Side-chain replacements in an antibody Fv against glycine cleavage system H protein

The target was the glycine cleavage system H protein from a bacterium of the Terrabacteria group, a small carrier protein of glycine breakdown. The site was a largely acidic surface of strands, loops and short helices, with exposed hydrophobic residues and a loop lysine. None of the binders was made or assayed, and all structures and binding effects are computed predictions.

Target sequence: MASAAGDSVRVGITEFAQDQLGDVVFVELPEVGKQVSAGDVFGEVESTKSVSELYAPLDGEVAAVNDAVVESPELINSDPYGEGWLIELKVADPATVEGLLDADAYQALTAG

Starting Fv: VH: EVQLVQSGPELKKPGASVKVSCKASGYTFRRGFLNWVRQAPGQGLEWMGWIIVANSKTTYADDFKGRFVFSLDTSVSTAYLQISSLKAEDTAVYYCERKLKGSNWGQGTLVTVSS VL: DIQVTQSPSSLSASVGDRVTITCITSTDVNNYLNWYQQKPGKVPKLLISGASKLQPGVPSRFSGSGSGTDFTLTISSLQPEDVATYYCLQKDDDPFTFGQGTKVEIK

Here is the predicted structure of the unmutated complex.
């Protein structure tokens, strides 16, 4: 899931992935400043069921990581669209972020 | 190196209590969750439940609801299993187990309940 | 609770034989099924997670297959050190449940 704010996008876990997760027990997030391309693994989440890799949705630089989910991994289950965000990407092309203006609707549609 | 070191064997009378410890080392204790598994003499493995270290959330299998309590002391990276009102059928080896990219088992703690 | 039935309960095979062990679950557990090995007098060891993911350090003669309700552990060429009891565990839903175990011996 992504939420646009200027030329930055917050990345979270989709509702579909939520249904398969189980209780999240640990998350590993990248360092701030890491460059990623769309499809790169940027981290991992472990649940009572499995370990899953986290994939970057867009090209960009990691501008922030959510220390709250590192300390309280259950936020990924309980508030996936709010406090359960994972990283913030600074995107290389502002037009990509503006194309995500439909992302408010897109974020709602990832509920499948 | 990840290690789970459990407390030593216990010999108890029916009605007593026991507290088994499981001290973790070689990893960040808040990562993952800990399972407790029972194996009665000559029997198979029996999952008792888990505890998530980050938030202390527990789940117990039905046979282990009540007298069996999981707890943590994060200051010493240690998980505990407490069994109250011990019965002869509680005689078993009790394992703690942790999984993160692999699986690590404690060496087991034999609890013998005998009059 | 999800019932897990292993078969056979025991088997005896020669070194070099192909050995298969089956677990059947009472409901669909997707791929949330693990295989464990417990050698005599030893603690259990995880061999396979997620039905088919071989754990680091486990010999490649071990493999897992299946999804849903039918799962198989295969030892392609049985070795003397493979004498053990093997357990599957479903971890799709609480309570997690072990199969009853399969004792493997060399004849």
């Amino acid at each position: 899931m992504a939420s646009a704010a200027g030329d930055s996008v917050r990345v979270g876990i989709t509702e579909f992935a939520q249904d398969q997760l189980g209780d999240v027990v640990f998350v590993e997030l990248p360092e701030v400043g890491k460059q990623v391309s769309a499809g790169d693994v940027f981290g991992e989440v472990e649940s009572t069921k499995s370990v899953s890799e986290l994939y970057a949705p867009l090209d960009g630089e990691v501008a922030a990581v959510n220390d709250a989910v590192v300390e309280s991994p259950e936020l990924i289950n309980s508030d996936p669209y709010g406090e359960g965000w994972l990283i913030e990407l600074k995107v290389a092309d502002p037009a990509t972020v503006e194309g995500l203006l439909d992302a408010d609707a897109y974020q709602a549609l990832t509920a499948g | 190196e990840v290690q789970l070191v459990q407390s030593g064997p216990e010999l108890k009378k029916p009605g007593a209590s026991v507290k088994v410890s499981c001290k973790a080392s070689g990893y960040t204790f808040r990562r993952g969750f800990l399972n407790w598994v029972r194996q009665a003499p000559g029997q198979g493995l029996e999952w008792m439940g888990w505890i998530i270290v980050a938030n202390s959330k527990t789940t117990y299998a039905d046979d282990f609801k009540g007298r069996f309590v999981f707890s943590l002391d994060t200051s010493v990276s240690t998980a505990y299993l407490q069994i109250s009102s011990l019965k002869a059928e509680d005689t078993a080896v009790y394992y703690c187990e942790r999984k993160l990219k692999g699986s690590n088992w404690g060496q087991g703690t034999l609890v013998t309940v005998s009059s | 609770d999800i019932q897990v039935t292993q078969s056979p309960s025991s088997l005896s095979a020669s070194v070099g034989d192909r050995v298969t062990i089956t677990c059947i679950t009472s409901t669909d557990v997707n791929n949330y099924l693990n295989w464990y090995q417990q050698k005599p007098g030893k603690v259990p060891k995880l061999l396979i997670s997620g039905a088919s993911k071989l754990q680091p350090g486990v010999p490649s003669r071990f493999s897992g297959s299946g999804s849903g309700t039918d799962f198989t552990l295969t030892i392609s060429s049985l070795q003397p050190e493979d004498v053990a009891t093997y357990y599957c565990l479903q971890k799709d839903d609480d309570p997690f449940t072990f199969g009853q175990g399969t004792k493997v011996e060399i004849k």

Numbering runs sequentially along each chain, without a standard antibody scheme. Each round altered the parent sequence, meaning the best design up to that point. Binder residues are labelled heavy-chain or light-chain, and their contact partners always belong to the target.

1. The first round made heavy-chain R31H + A54I + K99M. Arg31 had rested against target Phe26, while Ala54 had grazed Glu71 and Pro73, and Lys99 had grazed Glu46. Following these replacements, the complex showed improved predicted binding, and all three were kept. His31 still lay against Phe26, Met99 remained marginal, and Ile54 reached lightly along target residues 71 to 74. Heavy-chain Lys101 also gained contact with Phe26. Better filling of the surface may have helped, though no single replacement could be credited.

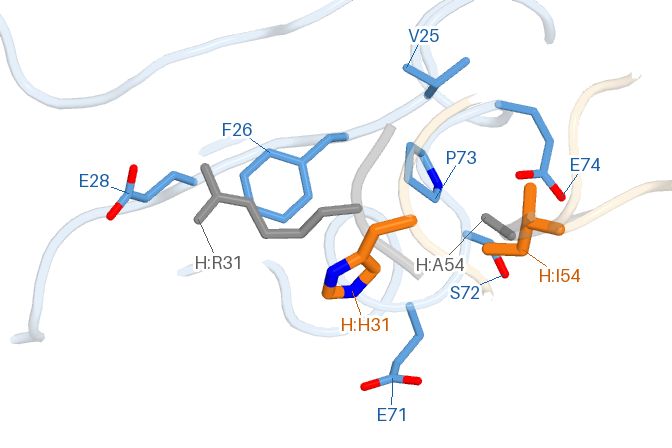
Heavy-chain A54I and R31H near target Phe26, Glu71 and Pro73, with old side chains gray, new ones orange and target residues blue. These views use one predicted model apiece and draw its polar contacts as dashes; only those that persist from model to model count as bonds in the text.

2. Heavy-chain I52T was combined with light-chain Y32L + F96Y. Ile52 had touched target Asp23 and Val25, and Phe96 had touched Thr48. Tyr32 had covered Lys49, Ser50 and Ala111 and hydrogen-bonded to the Gln20 backbone. In terms of predicted binding, this was a step backward, and the parent sequence stood. Thr52 retained only Val25 and Leu32 only Lys49. These losses probably outweighed the new hydrogen bond from Tyr96 to the Thr48 backbone.

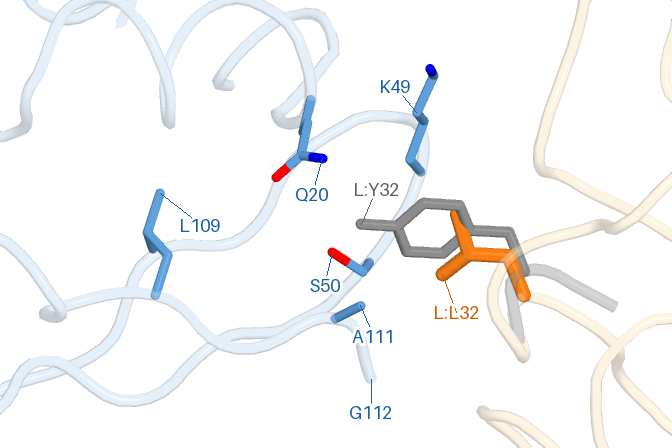
Light-chain Y32L beside target Gln20, Lys49, Ser50 and Ala111.

3. Heavy-chain K101R was paired with light-chain S49D. Lys101 had formed salt bridges with target Glu28 and Glu44, touched Phe26 and made a backbone hydrogen bond to Glu46. Ser49, in the framework, had only brushed Gly112. The computed outcome was a gain in binding, and both were carried forward. Arg101 bridged Glu44 and Glu46 and lay against Val51, while Asp49 made no lasting contact. Neighbouring contacts shifted too, with heavy-chain Asn55 gaining a hydrogen bond to Glu74. Arginine's broad guanidinium group suits paired carboxylates and was the likelier contributor.

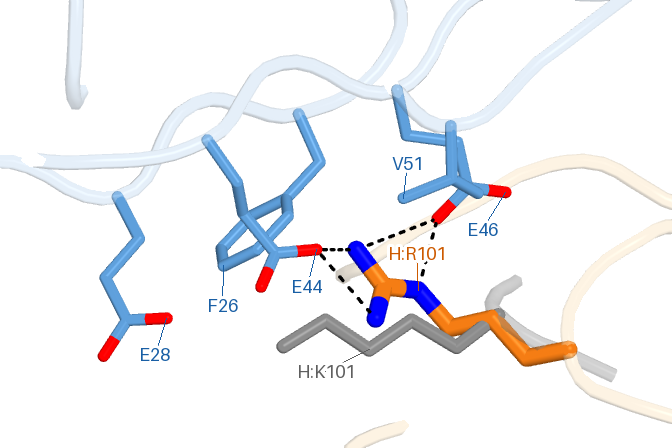
Heavy-chain K101R among target Phe26, Glu28, Glu44, Glu46 and Val51.

4. Consider heavy-chain H31N + light-chain F96L, where His31 had contacted target Phe26 and Phe96 had contacted Thr48. The pair tended to leave modelled binding alone and was not adopted. Asn31 still met Phe26, whereas Leu96 lost steady contact with the target. Neither ring appeared essential.

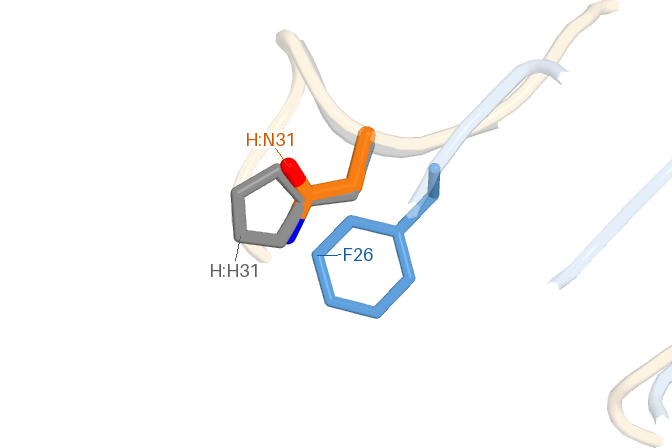
Heavy-chain H31N next to target Phe26.

5. Heavy-chain R30H + F33L + N55F altered three contacts. Arg30 had formed a salt bridge with target Glu71, Phe33 had covered Val25 and Thr48, and Asn55 had hydrogen-bonded to Glu74. Following these replacements, predicted binding was severely impaired, and they were discarded. The Fv could not be placed on the target with confidence, so no new contacts could be read. Removing two polar partners and an aromatic ring together may have been too much.

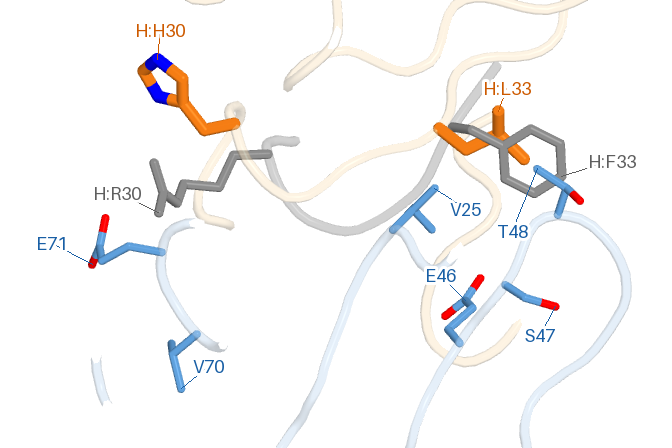
Heavy-chain F33L and R30H near target Val25, Thr48 and Glu71.

6. Heavy-chain G32S accompanied light-chain K91Y. Gly32 had skimmed target Val25, Phe26 and Glu46, and Lys91 had scarcely reached Lys49. In terms of predicted binding, the pair was an improvement and became the parent sequence. Tyr91 packed against Lys49, Ser32 only grazed Val25, and heavy-chain Asn55 gained packing with Glu74. A ring can support a lysine's hydrocarbon stem, and the replacement also removed a positive charge near Lys49, so tyrosine plausibly helped in both ways.

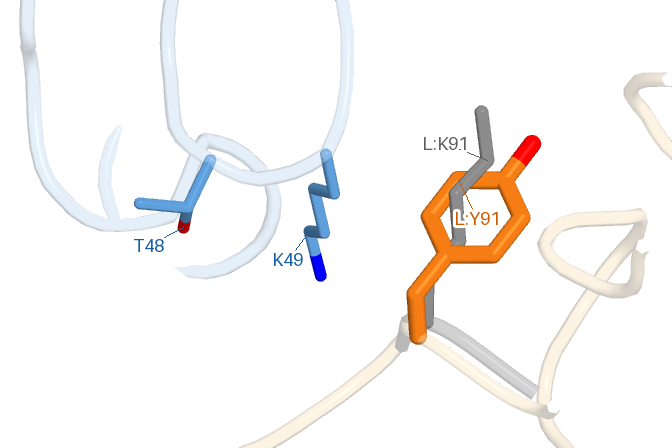
Light-chain K91Y beside target Thr48 and Lys49.

7. Heavy-chain R101M was joined by light-chain Y91R + D92H. Arg101 had bridged target Glu44 and Glu46, Tyr91 had lain against Lys49, and Asp92 had held that lysine by a salt bridge and a backbone hydrogen bond. The predicted outcome was a large loss of binding, and none was kept. Met101 merely touched Glu46, Arg91 bonded to the Lys49 backbone, and His92 kept the backbone bond without the salt bridge. Lost charge pairing in two places was the likely cause.

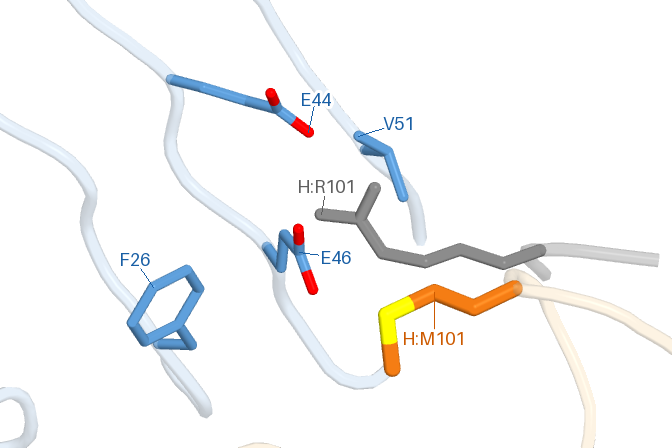
Heavy-chain R101M near target Glu44, Glu46 and Val51.

8. Consider heavy-chain W50F + I52E + R101K. Trp50 had touched target Asp23 and Thr48, Ile52 had touched Val25 and Thr48, and Arg101 had paired with Glu44 and Glu46. This set tended to worsen modelled binding greatly and was rejected. Lys101 preserved both salt bridges, but Phe50 lost Asp23, and Glu52 brought a negative charge close to that same aspartate. Repulsion may have displaced the loop, since heavy-chain Ile54 also left Glu71 and Asn55 left Glu74.

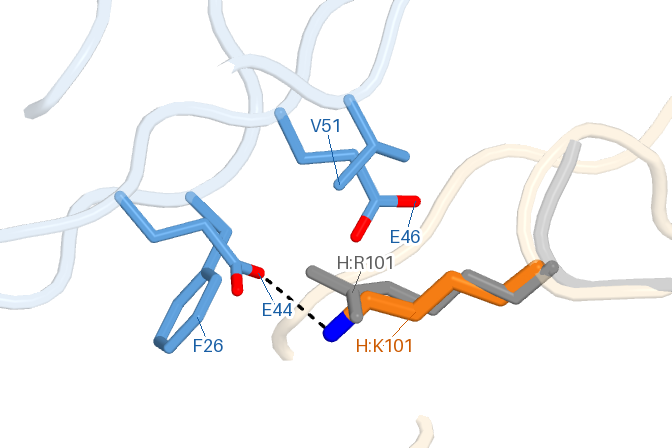
Heavy-chain R101K near target Glu44, Glu46 and Val51.

9. Heavy-chain I54M was tried with light-chain Y91W. Ile54 had by now settled against target Glu71 and Pro73, and Tyr91 against Lys49. Following these replacements, the complex showed much poorer predicted binding, and the parent sequence remained. Met54 kept only Pro73, while Trp91 still met Lys49. So small a change in contacts did not explain the size of the loss, though side-chain shape may have mattered at either position.

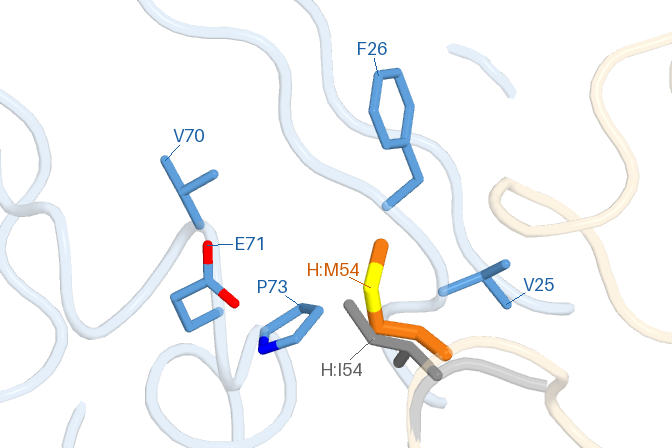
Heavy-chain I54M beside target Glu71 and Pro73.

10. Heavy-chain F33Y came with light-chain F96L. Phe33 had covered target Val25 and Thr48, and Phe96 had touched Thr48. In terms of computed binding, this was neither a gain nor a loss, and it was not retained. Tyr33 preserved the packing and added a hydrogen bond to the Thr48 backbone. Leu96 again lost contact, and heavy-chain Trp50 left Asp23. Heavy-chain position 33 apparently accepted either ring.

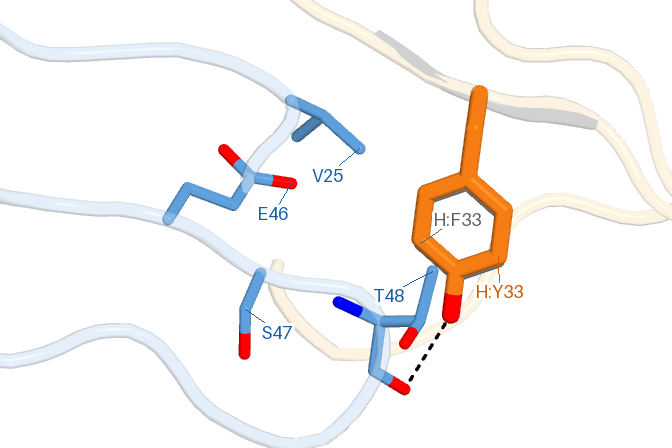
Heavy-chain F33Y against target Val25 and Thr48.

11. Heavy-chain N55T was combined with light-chain Y91V. Asn55 had hydrogen-bonded to target Glu74, and Tyr91 had supported Lys49. The predicted outcome was a steep loss of binding, so both were dropped. Thr55 touched Glu74 without the hydrogen bond, and Val91 hardly reached Lys49. Both short, branched side chains probably lacked the necessary reach.

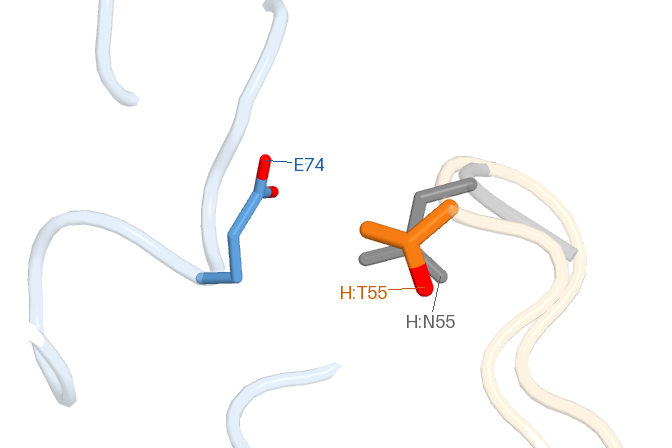
Heavy-chain N55T next to target Glu74.

12. Consider heavy-chain F33Q + light-chain Y91T, which removed the ring over target Val25 and Thr48 and the ring against Lys49. The pair tended to worsen predicted binding sharply and was set aside. Gln33 only brushed Val25 and Ser47, although Thr91 touched Lys49 and bonded to its backbone. Heavy-chain contacts with Asp23, Glu71 and Glu74 were also lost. The new hydrogen bond seemed a poor substitute for aromatic packing.

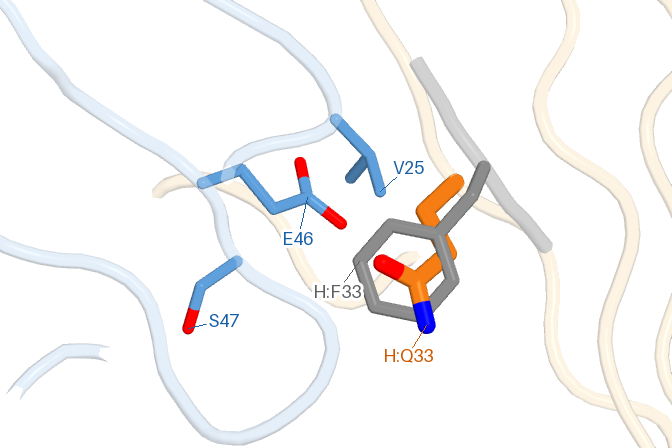
Heavy-chain F33Q near target Val25, Glu46 and Ser47, with the old binder laid onto the new pose.

13. Heavy-chain S32G was paired with light-chain F96N. Ser32 had grazed target Val25, and Phe96 had met Thr48. Following these replacements, predicted binding was essentially unchanged, and the parent sequence stood. Gly32 resumed its faint contacts, and Asn96 made no stable ones. Since restoring glycine appeared to cost little, light-chain Tyr91 was the more probable source of the gain in round 6.

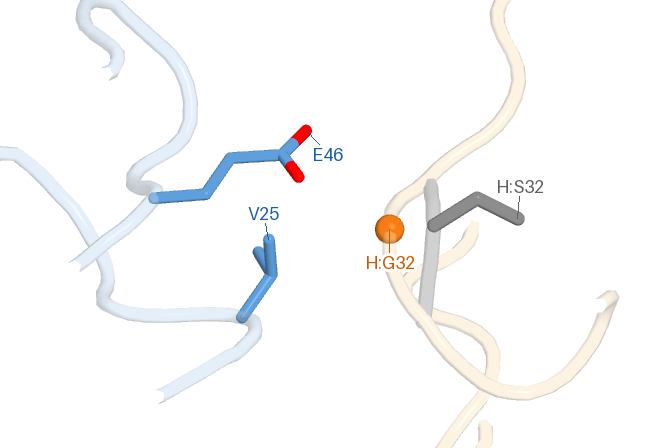
Heavy-chain S32G near target Val25 and Glu46.

14. Heavy-chain N55S accompanied light-chain Y32R. Asn55 had bonded to target Glu74, and Tyr32 had rested on Lys49. In terms of modelled binding, the pair was level with the parent sequence and was not adopted. Ser55 scarcely reached Glu74. Arg32 lay along Lys49 despite their like charges and hydrogen-bonded to the backbones of Gln20 and Lys49. Either these bonds offset the losses or the Glu74 bond was dispensable, which would point to light-chain Y91V as the main fault in round 11.

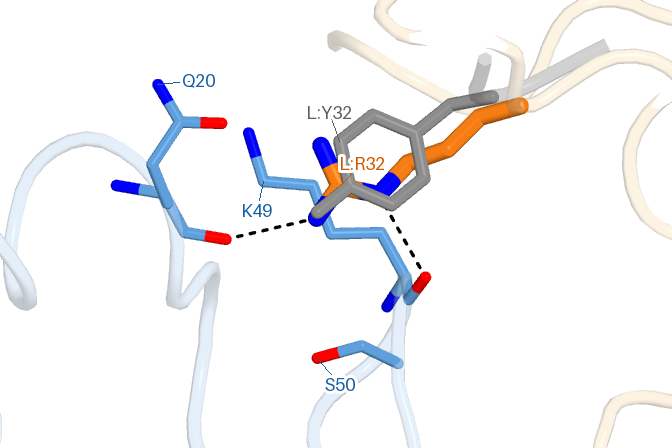
Light-chain Y32R among target Gln20, Lys49 and Ser50.

15. Heavy-chain F33Q + I54L replaced the ring on target Val25 and Thr48 and the isoleucine on Glu71 and Pro73. The computed outcome was a large loss of binding, and both were rejected. This time Gln33 touched Val25 and Thr48, but Leu54 kept only Pro73, and heavy-chain Leu100 left Thr48. Glutamine may have covered the hydrophobic patch less well than a ring, and leucine, like methionine, may have fitted less well than isoleucine. The two effects could not be separated.

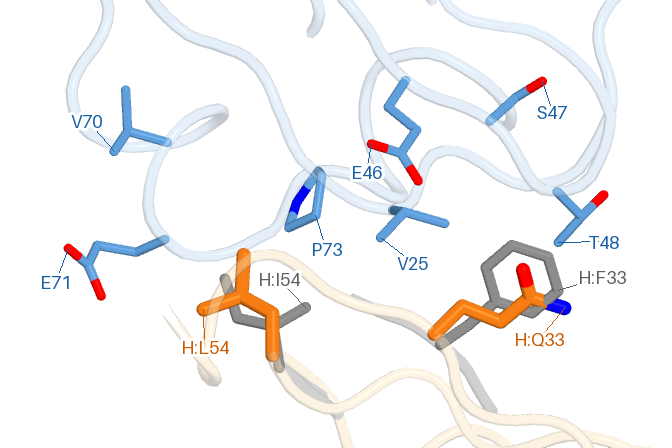
Heavy-chain I54L and F33Q near target Val25, Thr48, Glu71 and Pro73.

The best design was therefore that of round 6, carrying heavy-chain R31H + G32S + A54I + K99M + K101R and light-chain S49D + K91Y. Its interface was modelled with confidence, and its predicted binding was far better than that of the starting Fv.

Final Fv: VH: EVQLVQSGPELKKPGASVKVSCKASGYTFRHSFLNWVRQAPGQGLEWMGWIIVINSKTTYADDFKGRFVFSLDTSVSTAYLQISSLKAEDTAVYYCERMLRGSNWGQGTLVTVSS VL: DIQVTQSPSSLSASVGDRVTITCITSTDVNNYLNWYQQKPGKVPKLLIDGASKLQPGVPSRFSGSGSGTDFTLTISSLQPEDVATYYCLQYDDDPFTFGQGTKVEIK

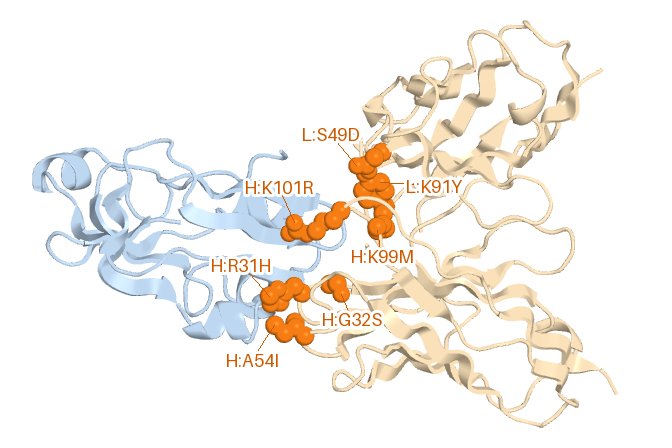
The final complex, with the target pale blue, the binder pale orange and side chains that differ from the start as orange spheres.

The predictions favored a hydrophobic centre with complementary charges around it, although every round combined replacements, so individual roles remain inferences. Target Val25 and Thr48 were best covered by phenylalanine or tyrosine at heavy-chain 33, supported by Trp50 and Ile52, and the Glu71 and Pro73 surface by isoleucine at heavy-chain 54. The target's acidic residues were met by heavy-chain Arg101 at Glu44 and Glu46, Arg30 at Glu71 and Lys57 at Asp23. Target Lys49 was best held by light-chain Tyr32 and Tyr91, with Asp92 supplying the opposite charge. Heavy-chain 31 and 32 and light-chain 96 appeared more tolerant. The predictions argued against placing an acid near target Asp23, giving up salt bridges, removing the ring at heavy-chain 33, or exchanging heavy-chain Ile54 or light-chain Tyr91, even for similar residues.